# Nanobody mutants against an Ig-like SoxY domain-containing protein

The target is an Ig-like SoxY domain-containing protein from a Gammaproteobacteria bacterium; the sequence shown may be one domain of it.

Target, numbered sequentially from the first residue shown: MANRRSLLATLAAAPVALGARAGVPSPVSVELPPIAETGNSVPIRVSVDSPMTADDHVRRIEIRVPGNPEPVAATYFFTPEAGVATIRTNVRLARTQRVTAIAEFSDGRQATGFADIVVTLGACVDEIYP

Starting nanobody, also numbered sequentially: QVQLVESGGGLVQAGGSLRLSCAASGFTEDIYGSHWYRQAPGKEREWVAAISSRSGRTHYADSVKGRFTISRDNAKNTVYLQMNSLKPEDTAVYYCNVVIPLWGPNAERYWGQGTQVTVSS

Computed backbone of the complex, before any changes:
């Protein structure tokens, strides 16, 4: 989530800390179904709370899938003209895991969100043993 | 059809208050965020405030912080701008803007017709 002009990014050494506001929900929301029967094409929505103005916007969102051989699923770049910091897409999930989204804001600040998902990958016919 | 209908503008004395409303109708998709912009005569349109549909978190331009409050009624699909301690410099046409997410990182913006706010000294 972006806050201020790029000049204020040089002041980021001041007390702007992402975790300093304990109890405040992350501005990054990750939506996944709690269970997917296969991981081939799982719908995901990532949203970042940002006004998307010239001075205060999301620059980049990275979706991470650490349970996959390639742990960065996608990276998306934004400008204020996009008007929104949201992504609606599908991801491939190799297994049960925590999917993480990392947002970088115009002032260099970062925030993360996540969702857990169970991938059962043919649980009713394949790899089930008595 | 998709419509944004703004209301609540008018003439008010400095120090007074107004409440703007933006009612959205005809949208079949989730609205991601709502914004207020304003444009004074001879000036470029400037951003005033934003509210996230999901988190409810609000953001304000420095020029209005502490005086203006943006809020949203999700049941009525309406966004409000409460404007207190109005100054002649707040005189402008106020525009509602909503953003609809599309596939991938894409999005579409919709604008209202504008409502005039005039603050007399």

Every structure and binding effect on this page is computed, not measured, and any of them could be wrong.

## 1. R to E at position 54

The first mutant changes R to E at position 54, in CDR2, and is predicted to bind more weakly than the parent sequence, which stays as it is. The binder's R54 forms a salt bridge with the target's E31, although it also sits near the target's R45, which has the same charge. The mutation puts a negative side chain close to E31, so repulsion probably replaces attraction. The model settles on no clear placement for this mutant, so its own contacts remain unknown.

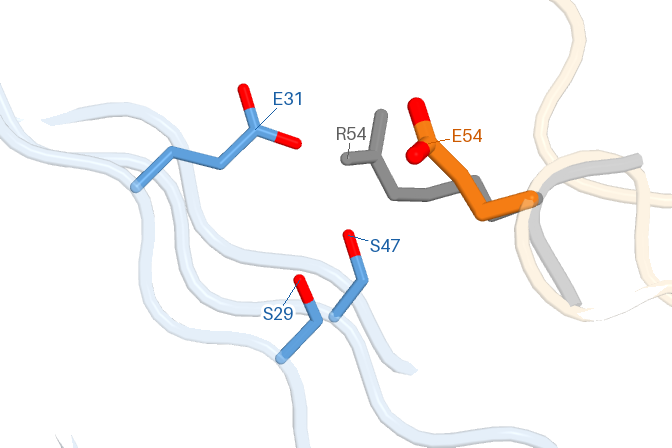
R to E at position 54, laid onto the earlier design's pose, with the old side chain in gray, the new one in orange and target residues, including E31, in blue. Only one of the repeated predictions is pictured each time, with dashes for its possible hydrogen bonds; some don't hold up in repeat predictions, and the text doesn't count them.

## 2. G to D at position 104

This mutant carries G to D at position 104, in CDR3, and the mutation is predicted to impair binding. The parent sequence is kept. G104 has no side chain, and it meets the target through a hydrogen bond between its own backbone and that of R88. Aspartate's negative charge might be expected to suit the positive R88, yet the prediction gives no sign of a benefit. One possible reason is that a side chain of any size is unwelcome here. The mutant's pose is too uncertain to show whether the backbone bond survives.

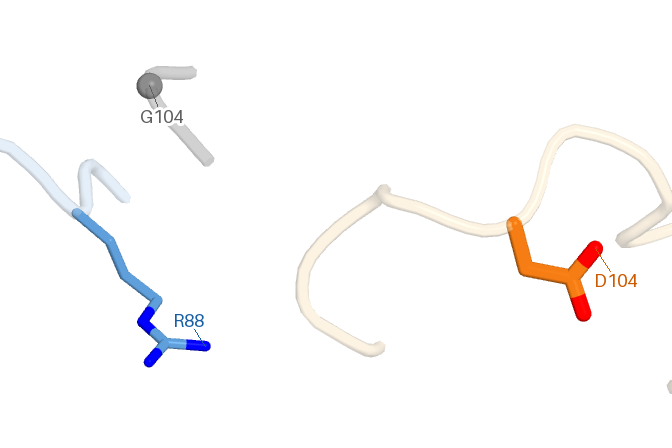
G to D at position 104, laid onto the earlier design's pose, with the target's R88.

## 3. Y to T at position 32

With Y to T at position 32, in CDR1, predicted binding is stronger, and the mutant becomes the new parent sequence. Y32 lies against the target's S47, V84 and T86. The smaller T32 keeps only the contact with V84. Losing contacts would not normally be expected to help, so the contacts do not explain this predicted gain.

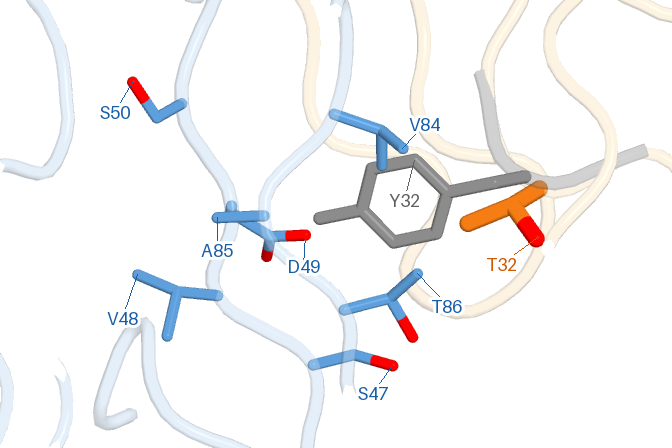
Y to T at position 32, with target residues S47, V84 and T86 among those drawn.

## 4. E to I at position 29

The mutation here is E to I at position 29, in CDR1, and predicted binding is far weaker. The parent sequence keeps its glutamate. E29 forms a salt bridge with the target's R88. Isoleucine is uncharged and cannot replace that bond, which probably accounts for at least part of the loss. Where the mutant would sit on the target is not clear from the model.

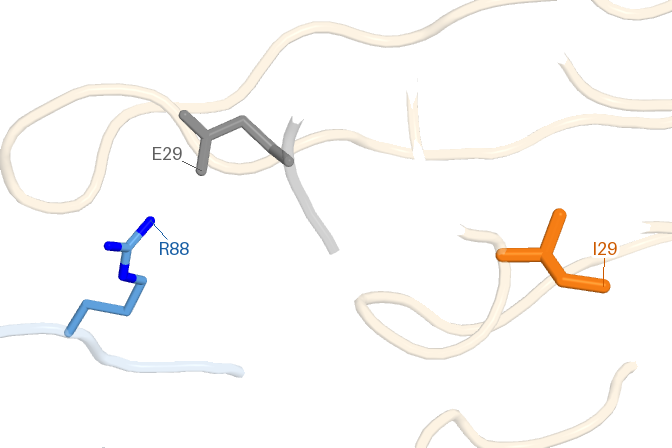
E to I at position 29, laid onto the earlier design's pose, with the target's R88.

## 5. P to A at position 105

Changing P to A at position 105, in CDR3, leaves predicted binding about the same, and the parent sequence is retained. P105 rests on two aromatic target residues, Y76 and F78. The smaller A105 still touches both, so a small nonpolar side chain seems to be enough for this contact.

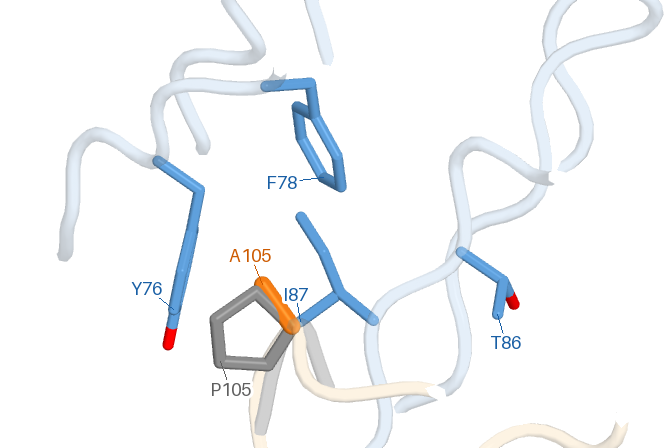
P to A at position 105, with target residues Y76 and F78 among those drawn.

## 6. G to W at position 104

This mutant has G to W at position 104 and is predicted to bind more weakly, so the parent sequence does not change. W104 keeps the backbone hydrogen bond with the target's R88 and adds contacts with Y76, F78 and I87. However, the whole pose shifts. The binder's P105 loses Y76 and F78, while its H35 gains P51 and its P101 gains T86. The large tryptophan seems to take over the surface that P105 was using, and the new contacts apparently do not make up for the disturbance.

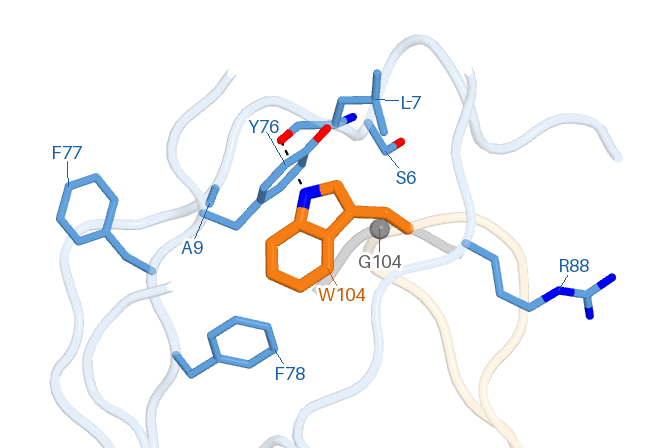
G to W at position 104, with target residues Y76, F78 and R88 among those drawn.

## 7. V to K at position 99

The mutation V to K at position 99, in CDR3, is predicted to impair binding severely, and the parent sequence keeps V99. That valine packs against the target's G83 and V84, a small, nonpolar contact. Lysine brings a positive charge, which probably suits such a surface poorly. No reliable placement emerges for the mutant.

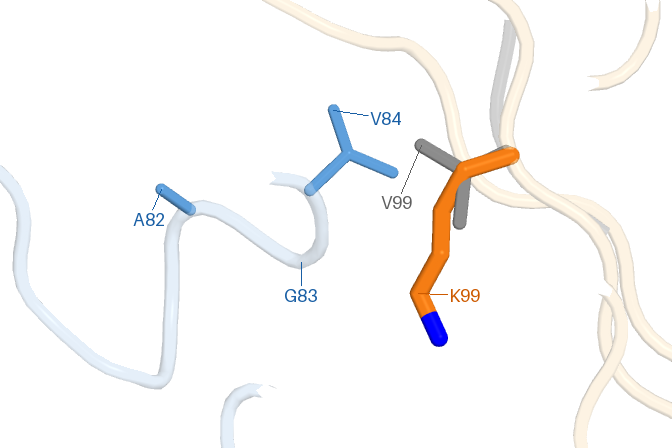
V to K at position 99, with target residues A82, G83 and V84.

## 8. G to D at position 104, with T32 in place

G to D at position 104 appears again, this time in a parent sequence that carries T32. The mutant is predicted to bind much more weakly, and it is not carried forward. As before, G104 offers a backbone hydrogen bond to the backbone of R88, and the model cannot say what D104 does instead. The change at position 32 does not seem to make aspartate any more acceptable here.

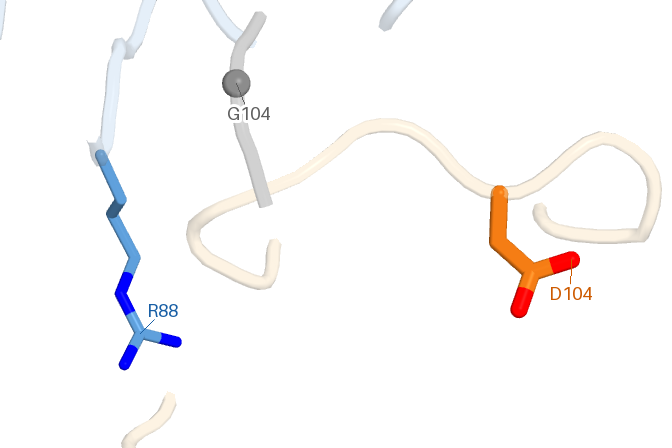
G to D at position 104 in the T32 background, laid onto the earlier design's pose, with the target's R88.

## 9. G to S at position 104

Here G104 becomes S, and predicted binding is much weaker than for the parent sequence, which remains in use. Serine is small and uncharged, so neither great bulk nor charge seems to be needed for a loss at this position. The likelier problem is having a side chain at all next to the backbone contact with R88, though the mutant's uncertain pose leaves this unproven.

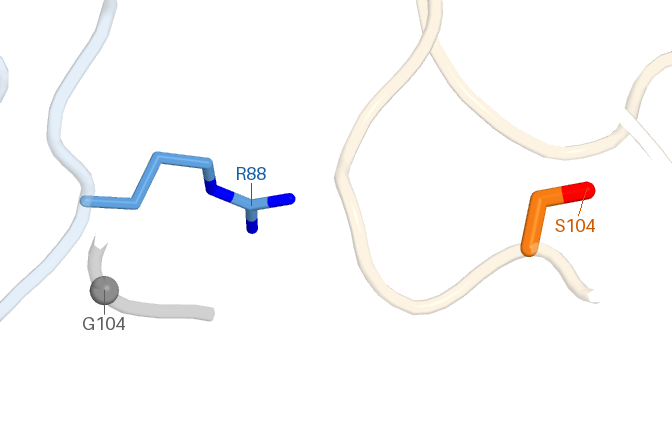
G to S at position 104, laid onto the earlier design's pose, with the target's R88.

## 10. G to N at position 104

The mutation G to N at position 104 is predicted to impair binding by a large margin. The parent sequence keeps its glycine. Asparagine is polar and can form hydrogen bonds, but that ability does not appear to help beside R88. The result fits the idea that this position favors glycine, although the model again gives no dependable view of the new contacts.

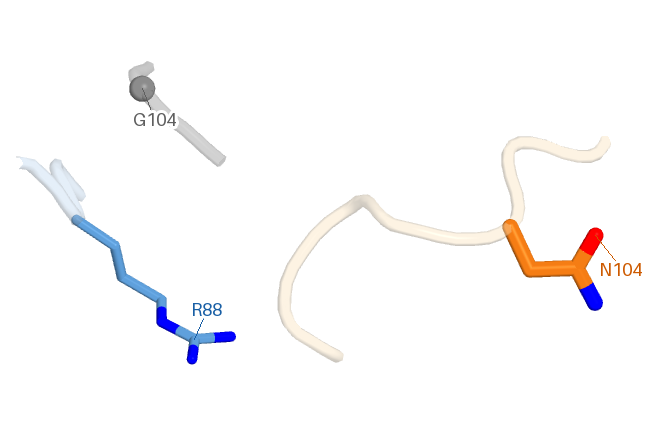
G to N at position 104, laid onto the earlier design's pose, with the target's R88.

## 11. L to F at position 102

L to F at position 102, in CDR3, gives a mutant that is predicted to bind far more weakly, and the parent sequence stands. L102 has only a slight contact with the target's R88. Losing so little would not explain so large an effect, and the mutant has no clear pose to fill the gap.

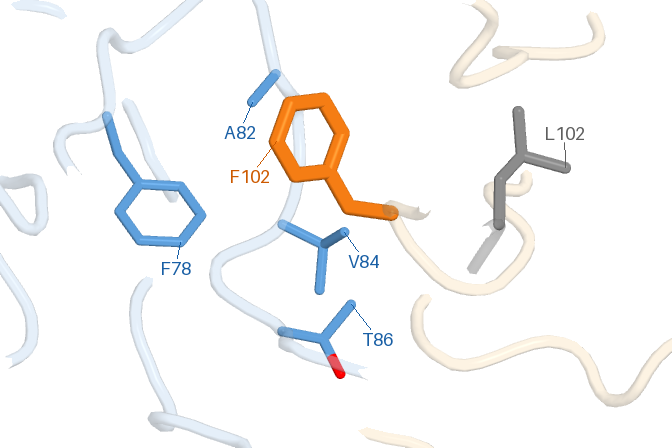
L to F at position 102, laid onto the earlier design's pose, with target residues F78, A82, V84 and T86.

## 12. P to E at position 101

With P to E at position 101, in CDR3, predicted binding is far stronger, and this mutant becomes the parent sequence. P101 packs on the target's R88 and makes a hydrogen bond to it through its own backbone. E101 packs on both R45 and R88 and forms salt bridges with the two of them. A negative side chain facing two positive ones is a likely source of the gain.

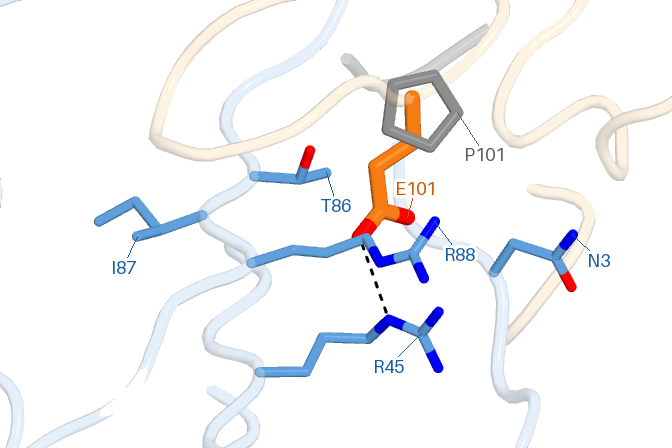
P to E at position 101, with target residues R45 and R88 among those drawn.

## 13. A to V at position 107

A to V at position 107, in CDR3, makes little difference to predicted binding, so the parent sequence is left alone. A107 lies at the edge of the target's A82 and V84. The larger V107 packs properly on A82, but the binder's R109 loses its contact with G83. The gain and the loss may roughly cancel.

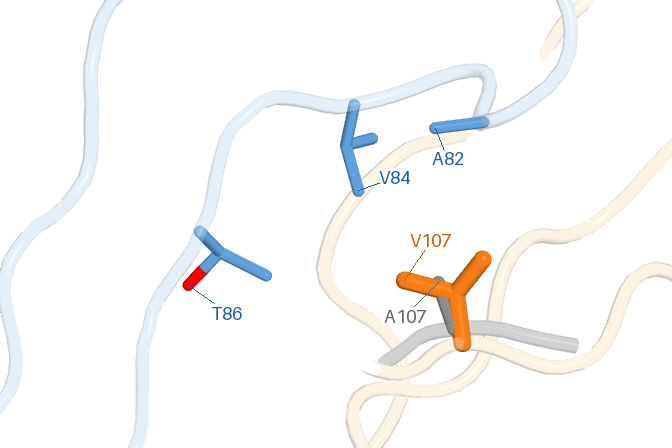
A to V at position 107, with target residues A82, V84 and T86.

## 14. L to F at position 102, with E101 in place

This mutant repeats L to F at position 102, now beside E101. It is predicted to bind much more weakly, and the parent sequence keeps L102. The leucine's contact with R88 is still slight, so the contacts again fail to explain the size of the loss. The new neighbor does not appear to rescue phenylalanine.

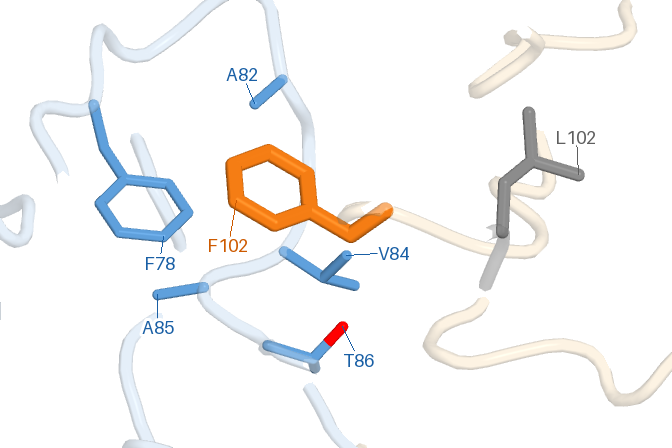
L to F at position 102 in the E101 background, laid onto the earlier design's pose, with target residues including V84 and T86.

## 15. L to D at position 102

In this mutant L102 becomes D, and the mutation is predicted to impair binding greatly. It is not adopted. A negative charge near the positive R88 might look promising, since it resembles the change at position 101, but the predicted benefit does not carry over to the next residue. The pose is unresolved, and the reason stays open.

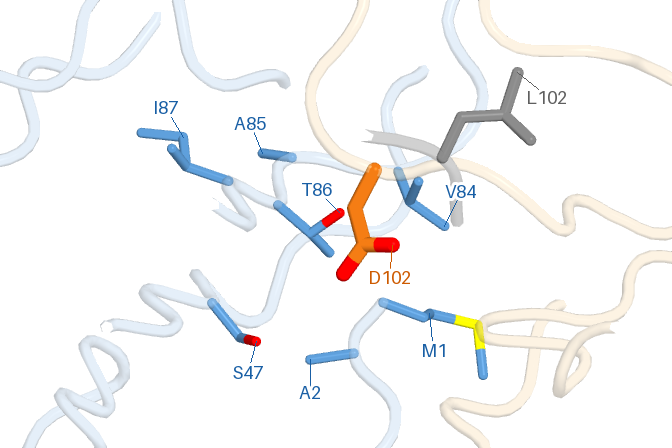
L to D at position 102, laid onto the earlier design's pose, with target residues including S47, V84 and T86.

## 16. P to W at position 105

Predicted binding is far weaker with P to W at position 105, and the parent sequence keeps its proline. W105 touches the same two target residues as P105, Y76 and F78, so the list of contacts does not account for the loss. Tryptophan's bulk may be hard to accommodate here, which would fit with the smaller alanine being tolerated.

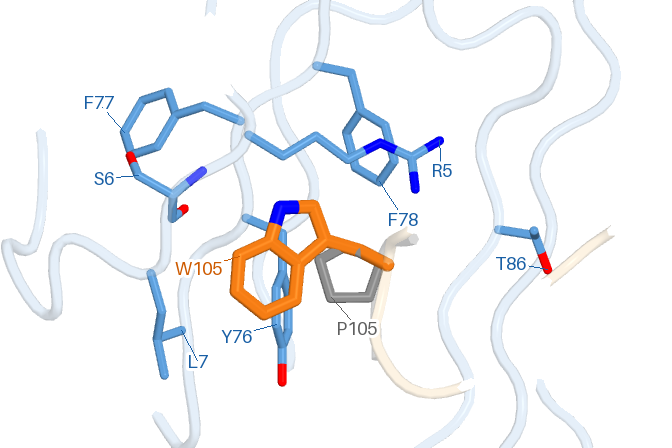
P to W at position 105, with target residues Y76 and F78 among those drawn.

## 17. G to M at position 33

The mutation G to M at position 33, in CDR1, is predicted to improve binding, and the mutant becomes the parent sequence. G33 only grazes the target's V84, whereas M33 packs on it. Methionine offers a nonpolar side chain to a nonpolar residue, which is a plausible reason for the gain.

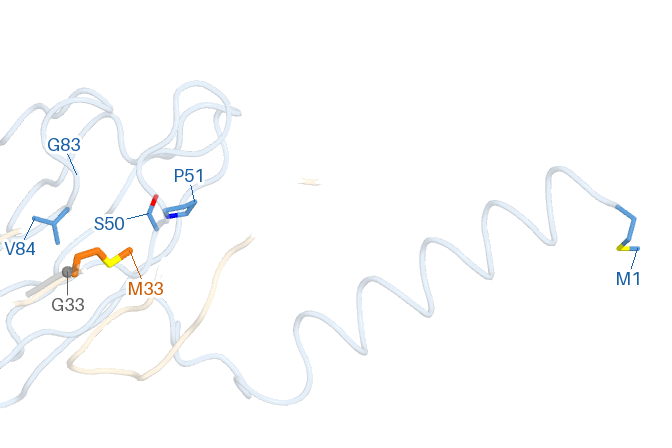
G to M at position 33, with target residues P51, G83 and V84 among those drawn.

## The best design

The best design carries Y32T, P101E and G33M together, and its predicted binding is far stronger than that of the starting nanobody.

Final nanobody: QVQLVESGGGLVQAGGSLRLSCAASGFTEDITMSHWYRQAPGKEREWVAAISSRSGRTHYADSVKGRFTISRDNAKNTVYLQMNSLKPEDTAVYYCNVVIELWGPNAERYWGQGTQVTVSS

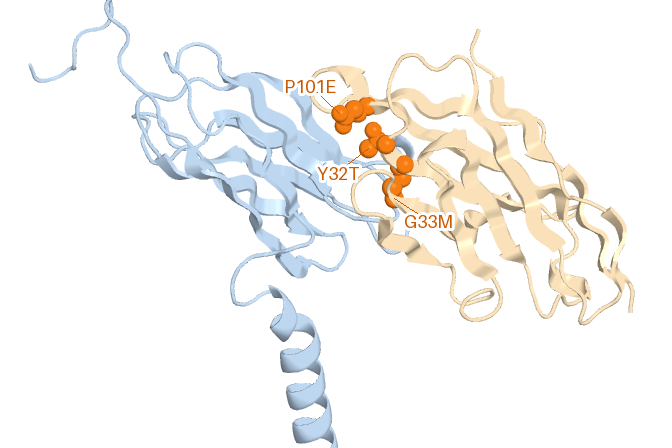
The whole final complex, with the target in pale blue, the binder in pale orange and the side chains that differ from the start as orange spheres.

## What this target wants from a binder

The predictions favor a negative side chain at position 101, where E101 meets the target's R45 and R88. Negative charge is not welcome everywhere near R88, however: aspartate is predicted to do badly at both 102 and 104. Glutamate at position 29 also appears worth keeping, since isoleucine is predicted to cost a great deal, although its salt bridge with R88 is not among the main contacts of the final model.

Around the target's G83 and V84, nonpolar side chains look best. The predictions favor keeping V99 and avoiding lysine there, and they favor methionine over glycine at 33. Threonine is preferred to tyrosine at 32, for reasons the contacts do not show.

Position 104 favors glycine, as D, S, N and W are all predicted to weaken binding. Position 105 seems to need something small and nonpolar against Y76 and F78: proline and alanine are predicted to do about equally well, while tryptophan is to be avoided. L102 is best left alone, as both F and D are predicted to be very costly there. At 107, alanine and valine seem interchangeable.

In CDR2, the predictions favor arginine over glutamate at 54, but this was tested only in the starting sequence. In the final model, R54 packs on R45 despite their like charges, and its salt bridge with E31 is no longer seen. Other contacts in that model have not been tested by mutation: S55 and R57 with D49, W47 and H59 with P51, and W103 with R88, T89 and N90. They are sensible to preserve, but how much each one matters is unknown.